Fitting a nanobody to the helical face of FliJ

The surface this nanobody covers is almost all helix. Tyrosines, leucines, a methionine and a phenylalanine form an oily patch, with arginines and glutamates scattered around it. It belongs to FliJ, a flagellar protein from Tibeticola. Every structure and binding outcome here comes from prediction, and none has been measured.

The target sequence is: MTSATAILRRAATFEKLRADADAEQQRLARLLKAHQDTASDARRKLEQLQVYRAEYLERMRALEAQPGRWGEVRGMRAFLLRLDEAIRAQEAEVDRTRAAVDQATGAWTQARQRVMAFDQLSERQREELRALAVQEGRRELQEWSALAATGDGSLSRPAPL

The starting nanobody is: QVQLQESGGGLVQAGGSLRLSCAASGRTDGISVMAWFRQTPGKEREFVAAIILELGLALYADSVKGRLTISRGNAKNTVSLQMNVLKPDDTAVYYCAAMDISGDRLEFYWGQGTQVTVSS

The predicted pose of the binder on its target:
């Protein structure tokens, strides 16, 4: 039995491939979310560092105006230099995490396209089955018509599909 | 007011290790940074390390990177300085400091210092 059996085998194959692709899409969606959360945290940390820097700079100016405090001013300037280094490192981290989100988005998009492709292929097989059922219904209608032409008026109409 | 108490200083051979601790008490709500400074006779106080408490972000002077580690302690408002591969040049009085920026002005608090001596 080649036609209907072949269609059913292809439909089963495409549905298995779609299910596998769907599982991979869901895995990649979880990874994408994790990368998005990491990127959001990195941006938040950068904002916090920038606020700290601004607040320390403002207060350092007030400290500089006070005589006898220049040991503390020198210590604060050393701290601010290291804070500026940390801010530049955090800016690079924000860029790295954004790139990771972009890559994960691309992978997720490709996986979604595979799910959609296999779903379409599976639907194509289901359409072929419906076409065969219509064709079988037309043969049955022709048989009923031939039997009615021989004088058997008790024939039931075939059900439409 | 904030009071800072250092501990853990002492005498150690070159290549050895020490762990300093500092505990803050009093009105500690607004402390945003805790730090370590050190001073040798005839020199100005030198920045060693700091930690931004809310972020857990550690910052170091170049002279101590890779040998010294600042971390938050398990106890509230406590920091420690793990000092490894100590050199005679690390001999100094180590001061804990706390910085409070919650008001309009910077409040800077100092501990009394703890002596670290590294022998050849």
């Amino acid at each position: 039995m080649t036609s209907a059996t072949a269609i059913l085998r292809r439909a089963a194959t495409f549905e298995k491939l779609r299910a596998d692709a769907d599982a991979e899409q869901q895995r990649l969606a979880r990874l994408l979310k994790a990368h998005q959360d990491t990127a959001s945290d990195a941006r938040r940390k950068l904002e916090q560092l920038q606020v700290y820097r601004a607040e320390y700079l403002e207060r350092m100016r007030a400290l500089e105006a006070q005589p006898g405090r220049w040991g503390e001013v020198r210590g604060m300037r050393a701290f601010l230099l290291r804070l500026d280094e940390a801010i530049r490192a955090q800016e690079a981290e924000v860029d790295r995490t954004r790139a990771a989100v972009d890559q994960a988005t691309g992978a997720w998009t490709q996986a979604r396209q595979r799910v959609m492709a296999f779903d379409q292929l599976s639907e194509r097989q289901r359409e072929e089955l419906r076409a065969l059922a219509v064709q079988e219904g037309r043969r049955e209608l022709q048989e009923w018509s031939a039997l009615a032409a021989t004088g058997d008026g008790s024939l039931s109409r075939p059900a439409p599909l | 007011q904030v009071q800072l108490q250092e501990s853990g200083g002492g005498l150690v051979q070159a290549g050895g290790s020490l762990r300093l601790s500092c505990a803050a008490s009093g009105r500690t709500d607004g402390i945003s940074v805790m730090a370590w400074f050190r001073q040798t006779p005839g020199k100005e106080r030198e920045f060693v390390a700091a930690i931004i408490l809310e972020l857990g972000l550690a910052l170091y002077a170049d002279s101590v990177k890779g040998r010294l580690t600042i971390s938050r302690g398990n106890a509230k408002n406590t920091v420690s300085l793990q000092m490894n591969v100590l050199k005679p040049d690390d001999t100094a009085v180590y001061y804990c400091a706390a910085m409070d920026i919650s008001g309009d002005r910077l409040e800077f608090y100092w501990g009394q210092g703890t002596q670290v001596t590294v022998s050849s």

Residues are numbered sequentially along each chain, without an antibody numbering scheme. The nanobody meets FliJ with its three variable loops, CDR1, CDR2 and CDR3, and with part of its framework. Each mutant is built on the best design so far and compared with it.

What happens with A50->M, at the start of the nanobody's CDR2? The substitution is predicted to be severely damaging, and the starting design stays. A50 rests against the target's F79, whereas the methionine mutant cannot be placed on the target with confidence. Alanine's side chain is a lone methyl group, so a likely reading is that the phenyl ring leaves little room for anything longer.

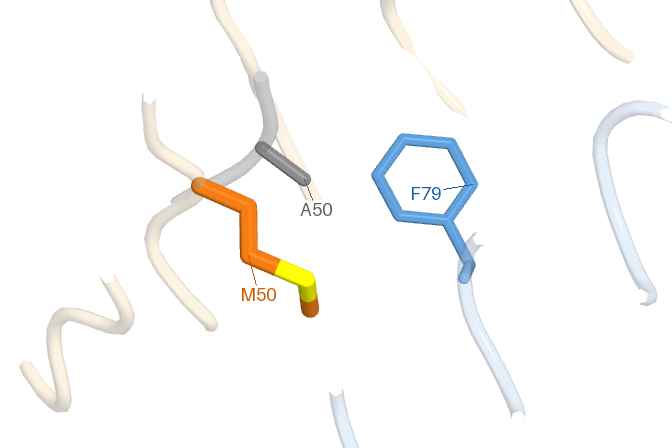
A50->M beside the target's F79, with the old side chain in gray, the new one in orange and target residues in blue. Dashes in these pictures mark polar contacts in a single prediction; a bond that most other predictions lack is treated as absent in the text.

How about L57->T, further along CDR2? Predicted affinity is higher, and this mutant becomes the best design so far. Leucine and threonine both pack against the target's L49, so the contacts do not explain the gain. Threonine is shorter and more polar, which may suit a position that is partly exposed to water.

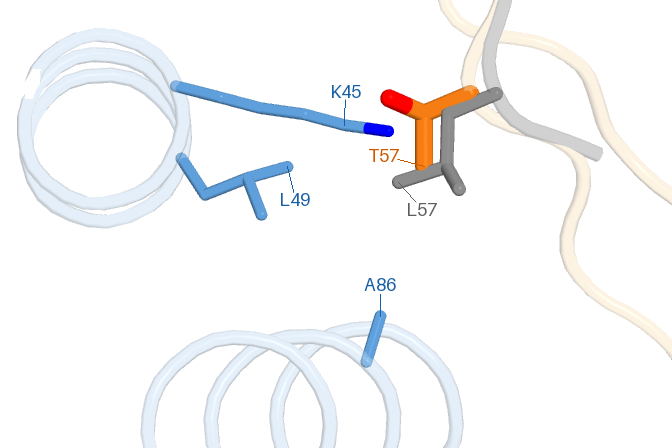
L57->T with the target's K45, L49 and A86.

Does the CDR3 pair M99->F and F108->L change things? It is expected to help, and both substitutions are carried forward. M99 lies against the target's Y56 and F79, and F99 keeps those partners while also reaching M76. At position 108, leucine holds on to the target's E72 and M76 but gives up L63. A flat, rigid ring plausibly fills the space among Y56, M76 and F79 better than methionine does, though neither substitution is tested alone and the credit belongs to the pair.

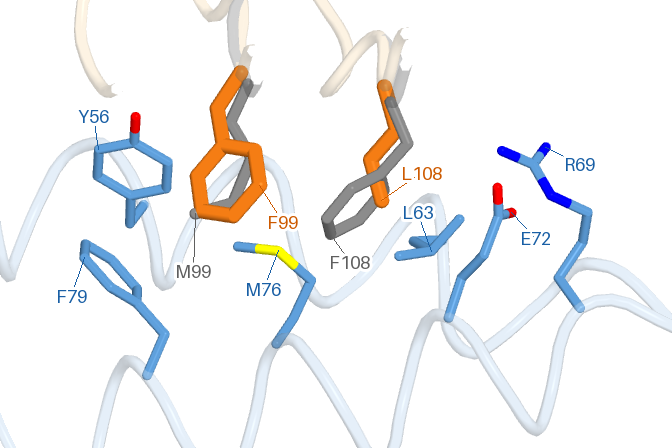
M99->F and F108->L among the target's Y56, L63, E72, M76 and F79.

What does I101->M do in the middle of CDR3? It is predicted to be neutral, so isoleucine stays. I101 packs against the target's E55, Y56 and R59, with a backbone hydrogen bond to R59. Methionine keeps all of this and extends to Y52, but its neighbors rearrange. The nanobody's S32 and V33 trade Y56 for Y52, its E54 loses a hydrogen bond to Y52, and its F37 picks up M76. The gains and losses seem to cancel.

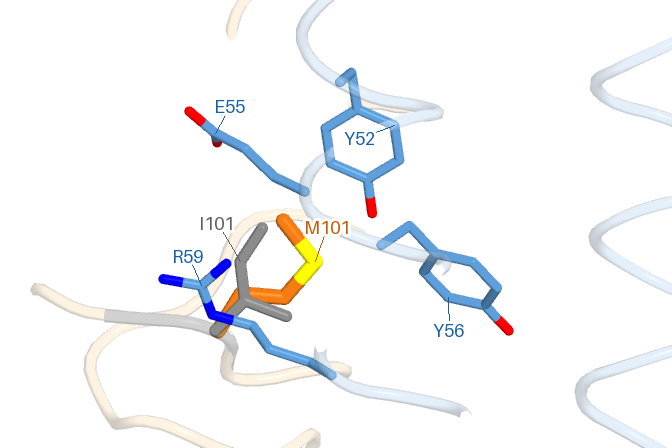
I101->M with the target's Y52, E55, Y56 and R59.

How do T57->S and L59->Y fare together in CDR2? The calculation strongly disfavors them, and neither is kept. Beforehand, T57 touches the target's L49, and L59 nestles among F79, R82 and L83. Afterwards, no reliable binding arrangement emerges. Serine removes a methyl group, while tyrosine brings a large ring and a hydroxyl into a space that accommodates leucine. Either could be responsible.

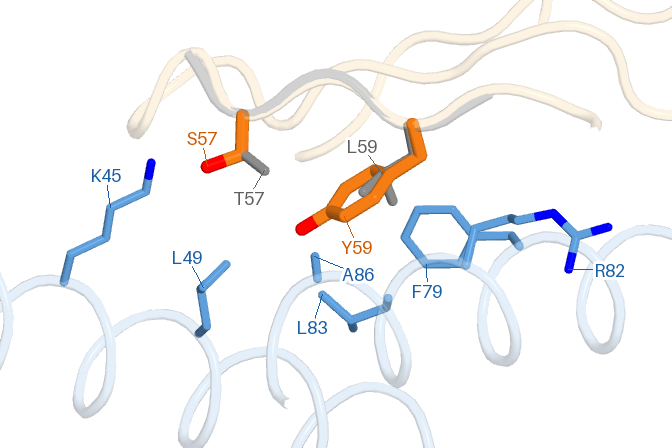
T57->S and L59->Y laid onto the earlier design's pose, near the target's L49, F79, R82 and L83.

Does G56->N, also in CDR2, make a difference? Predicted affinity is essentially unchanged, and glycine is retained. Neither residue makes a lasting contact with the target. Elsewhere, the nanobody's L106 gains the target's R59 and its F47 loses A78. Asparagine can adopt some of the backbone shapes that glycine favors, which may be why the loop accepts it.

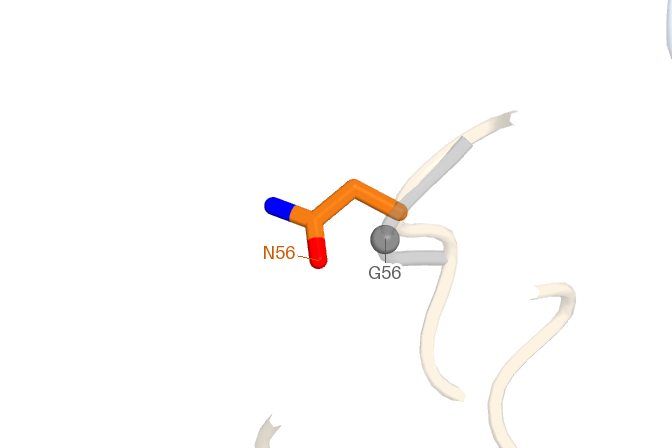
G56->N, with no target residue near enough to be drawn.

What if CDR3 takes R105->I and L106->K? The pair is predicted to be highly deleterious and is dropped. Position 105 only grazes the target with either side chain. L106, however, lies on the target's Y56 and M76, and lysine leaves them to form a salt bridge with E58, along with packing and a backbone hydrogen bond to R59. The nanobody's F99 exchanges F79 for R59, its G103 loses a backbone hydrogen bond to R59, and its W110 gains packing on E72. The new salt bridge apparently cannot make up for the lost hydrophobic packing, although the change at 105 may also contribute.

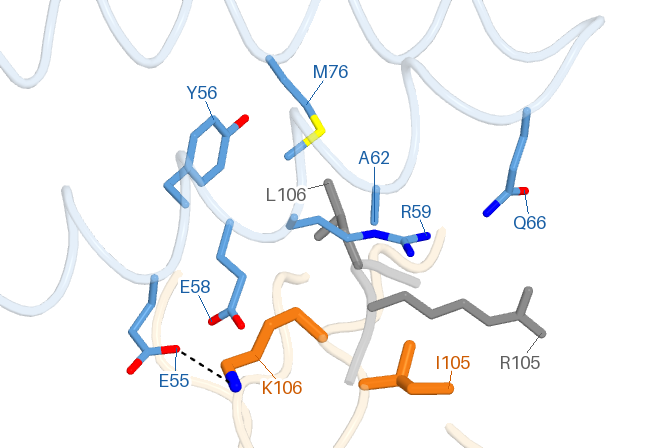
R105->I and L106->K with the target's Y56, E58, R59, Q66 and M76.

And E54->D, which shortens a CDR2 side chain by one carbon? This is expected to hurt, so glutamate remains. Both acids form a hydrogen bond with the target's Y52, and the contacts alone give no reason for the decline. Perhaps aspartate has to pull on the loop to reach the same hydroxyl.

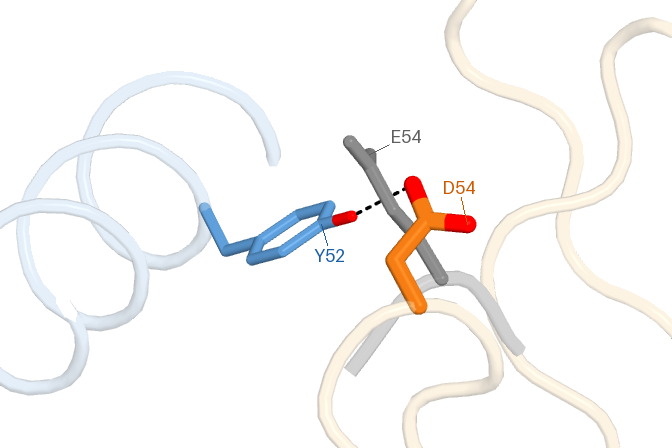
E54->D next to the target's Y52.

Where does I101->W in CDR3 lead? Predicted affinity is much lower, and the mutant is set aside. Tryptophan preserves the packing on the target's Y56 and R59 and the backbone hydrogen bond to R59, while swapping E55 for Y52. But the nanobody as a whole now sits differently on the target. That suggests the bulky indole cannot fit without displacing the rest of the interface.

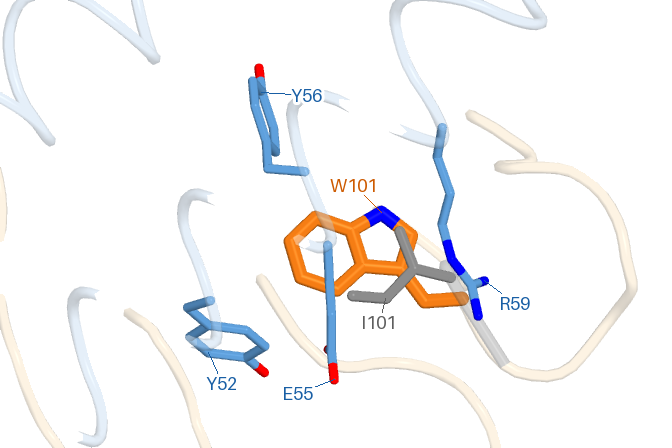
I101->W with the target's Y52, E55, Y56 and R59.

What comes of R105->F with L106->W, a pair of aromatics in CDR3? They are predicted to be very damaging, and the best design so far is unchanged. R105 only brushes the target's R59 and Q66, and L106 covers Y56 and M76, but the mutant's position is too uncertain to assign new contacts. Greasy character is evidently not enough here. The rings may be too large, or losing the arginine may matter, since it is also replaced in the lysine mutant.

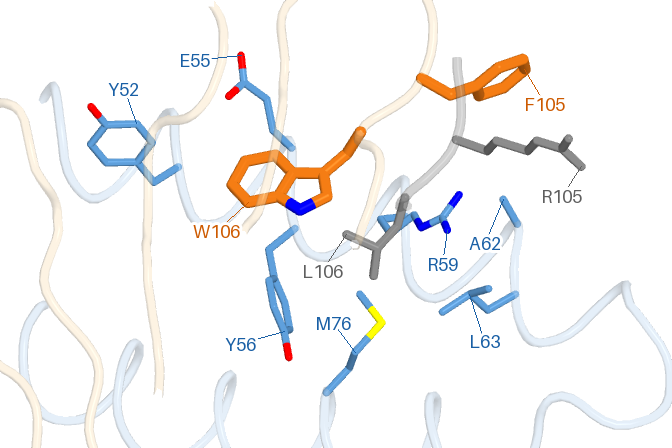
R105->F and L106->W near the target's Y56, R59, L63 and M76.

What is the effect of L59->D in CDR2 combined with I101->V in CDR3? The calculation weighs heavily against this mutant, which is discarded without yielding a trustworthy complex. Aspartate might in principle pair with the target's R82, but it would also put a charge against F79 and L83, where leucine packs. Valine offers less surface to E55, Y56 and R59 than isoleucine does. The two effects cannot be separated.

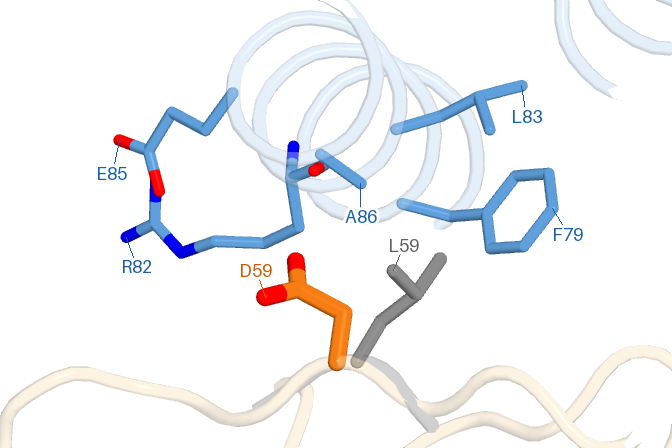
L59->D laid onto the earlier design's pose, with the target's F79, R82, L83 and E85.

How does E54->F in CDR2 do alongside L106->D in CDR3? The combination is expected to hurt badly and goes no further. The model settles on no dependable placement, so any explanation rests on the old contacts. Phenylalanine cannot reproduce glutamate's hydrogen bond to the target's Y52, and aspartate is a poor substitute for leucine on Y56 and M76. One or both mismatches could account for the result.

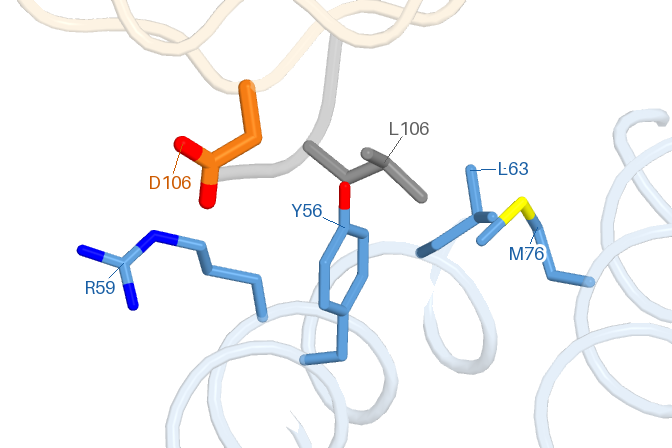
L106->D laid onto the earlier design's pose, with the target's Y56, R59, L63 and M76.

What about V33->M in CDR1? Predicted affinity falls sharply, and valine stays. Both side chains pack on the target's Y56 and F79, so the visible differences lie elsewhere. The nanobody's I101 gains Y52 and its L106 gains R59, while in the framework F47 loses A78 and K65 loses its salt bridge to E85. The longer side chain may act as a wedge that tilts the framework away from the target.

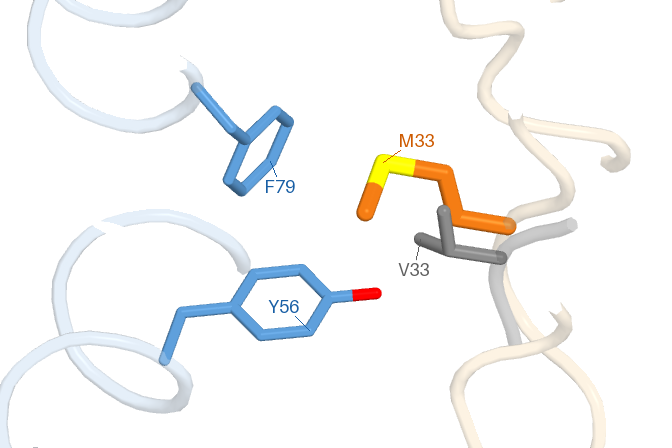
V33->M with the target's Y56 and F79.

Next door in CDR1, what does S32->N do? It is predicted to be beneficial, making this the best design so far. Serine forms a hydrogen bond with the target's Y56. Asparagine bonds to both Y52 and Y56 and packs against them too, probably because its amide reaches further and can both donate and accept hydrogen bonds. The nanobody's T57 slips away from L49, so that contact appears dispensable.

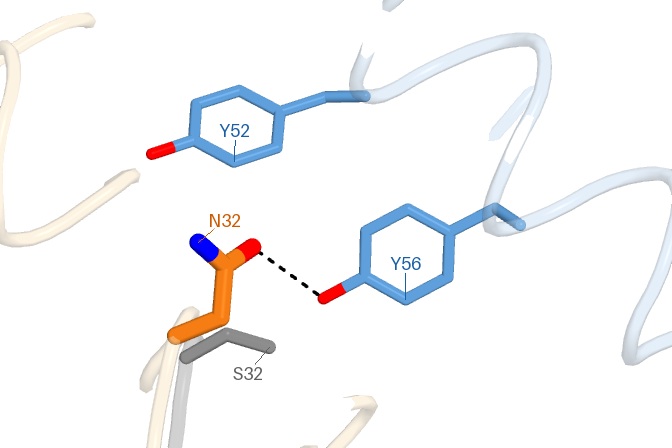
S32->N with the target's Y52 and Y56.

With N32 in place, how does I101->M turn out? This time it is disfavored by the calculation, and isoleucine is kept. Methionine again reaches the target's Y52 and holds Y56 and R59, but it lets go of E55. Although the nanobody's T57 regains L49, N32 loses its hydrogen bonds to both tyrosines and its packing on Y56. Methionine disturbs position 32 in both backgrounds, and asparagine seems to have more to lose than serine. A substitution's effect can depend on what surrounds it.

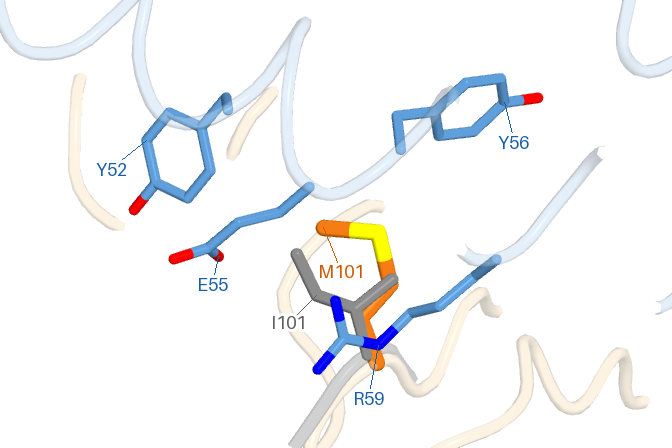
I101->M in the design carrying N32, with the target's Y52, E55, Y56 and R59.

What follows from A50->H in CDR2 together with I101->V in CDR3? Predicted affinity is far lower, and neither is adopted. The prediction offers no credible fit to inspect. Histidine puts a ring where alanine meets the target's F79, consistent with the crowding suspected for methionine at position 50. Valine trims the side chain lying on E55, Y56 and R59, and may share the blame.

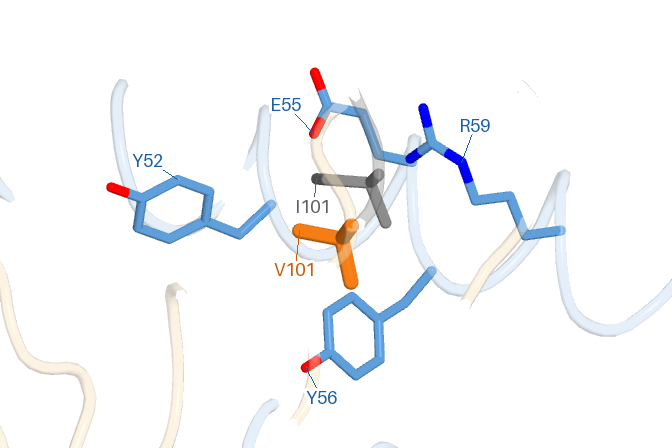
I101->V with the target's Y52, E55, Y56 and R59.

And what of tryptophan in both CDR2 and CDR3, L59->W with I101->W? This mutant is predicted to be strongly deleterious and is not taken forward. How it would dock is unclear. It replaces the leucine on the target's F79, R82 and L83 and the isoleucine on E55, Y56 and R59 with much bulkier rings. I101->W is already very costly alone, so the result says little about position 59.

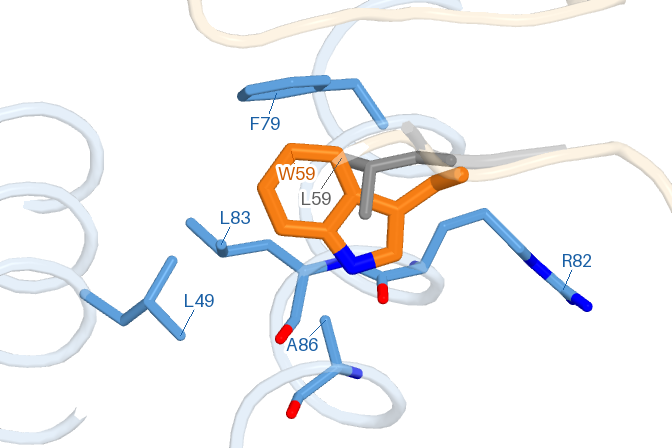
L59->W laid onto the earlier design's pose, near the target's L49, F79, R82 and L83.

The best design overall carries S32->N, L57->T, M99->F and F108->L. Its interface is modelled with confidence, and it is strongly favored over the starting nanobody by the calculation.

Its sequence is: QVQLQESGGGLVQAGGSLRLSCAASGRTDGINVMAWFRQTPGKEREFVAAIILELGTALYADSVKGRLTISRGNAKNTVSLQMNVLKPDDTAVYYCAAFDISGDRLELYWGQGTQVTVSS

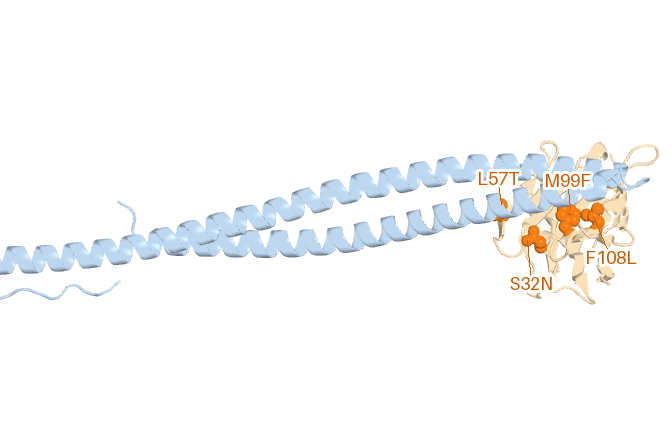
The final complex, with the target in pale blue, the nanobody in pale orange and the side chains that differ from the start as orange spheres.

So what does this face of FliJ want from a binder? The predictions favor closely fitted hydrophobic side chains over the target's Y56, M76 and F79. On the nanobody, that means alanine at 50, valine at 33, and phenylalanine at 99 paired with leucine at 108. Isoleucine is preferred at 101, lying along Y56 and R59. Leucines at 59 and 106 also look worth keeping, though they are only ever replaced alongside another residue.

Around that patch, the predictions favor polar groups with the right reach: asparagine at 32 for the target's Y52 and Y56, and glutamate at 54 for Y52. Threonine is preferred to leucine at 57, even though it ends up without a steady contact. The framework adds salt bridges from E44, D62 and K65 to the target's R74, R82 and E85 respectively, none of which is tested directly.

The calculations argue against extra bulk at nanobody positions 33, 50 and 101 and, less certainly, against charges or large rings at 59 and 106. They also warn against chasing a new contact that disturbs the existing ones, especially the hydrogen bonds to the target's tyrosines.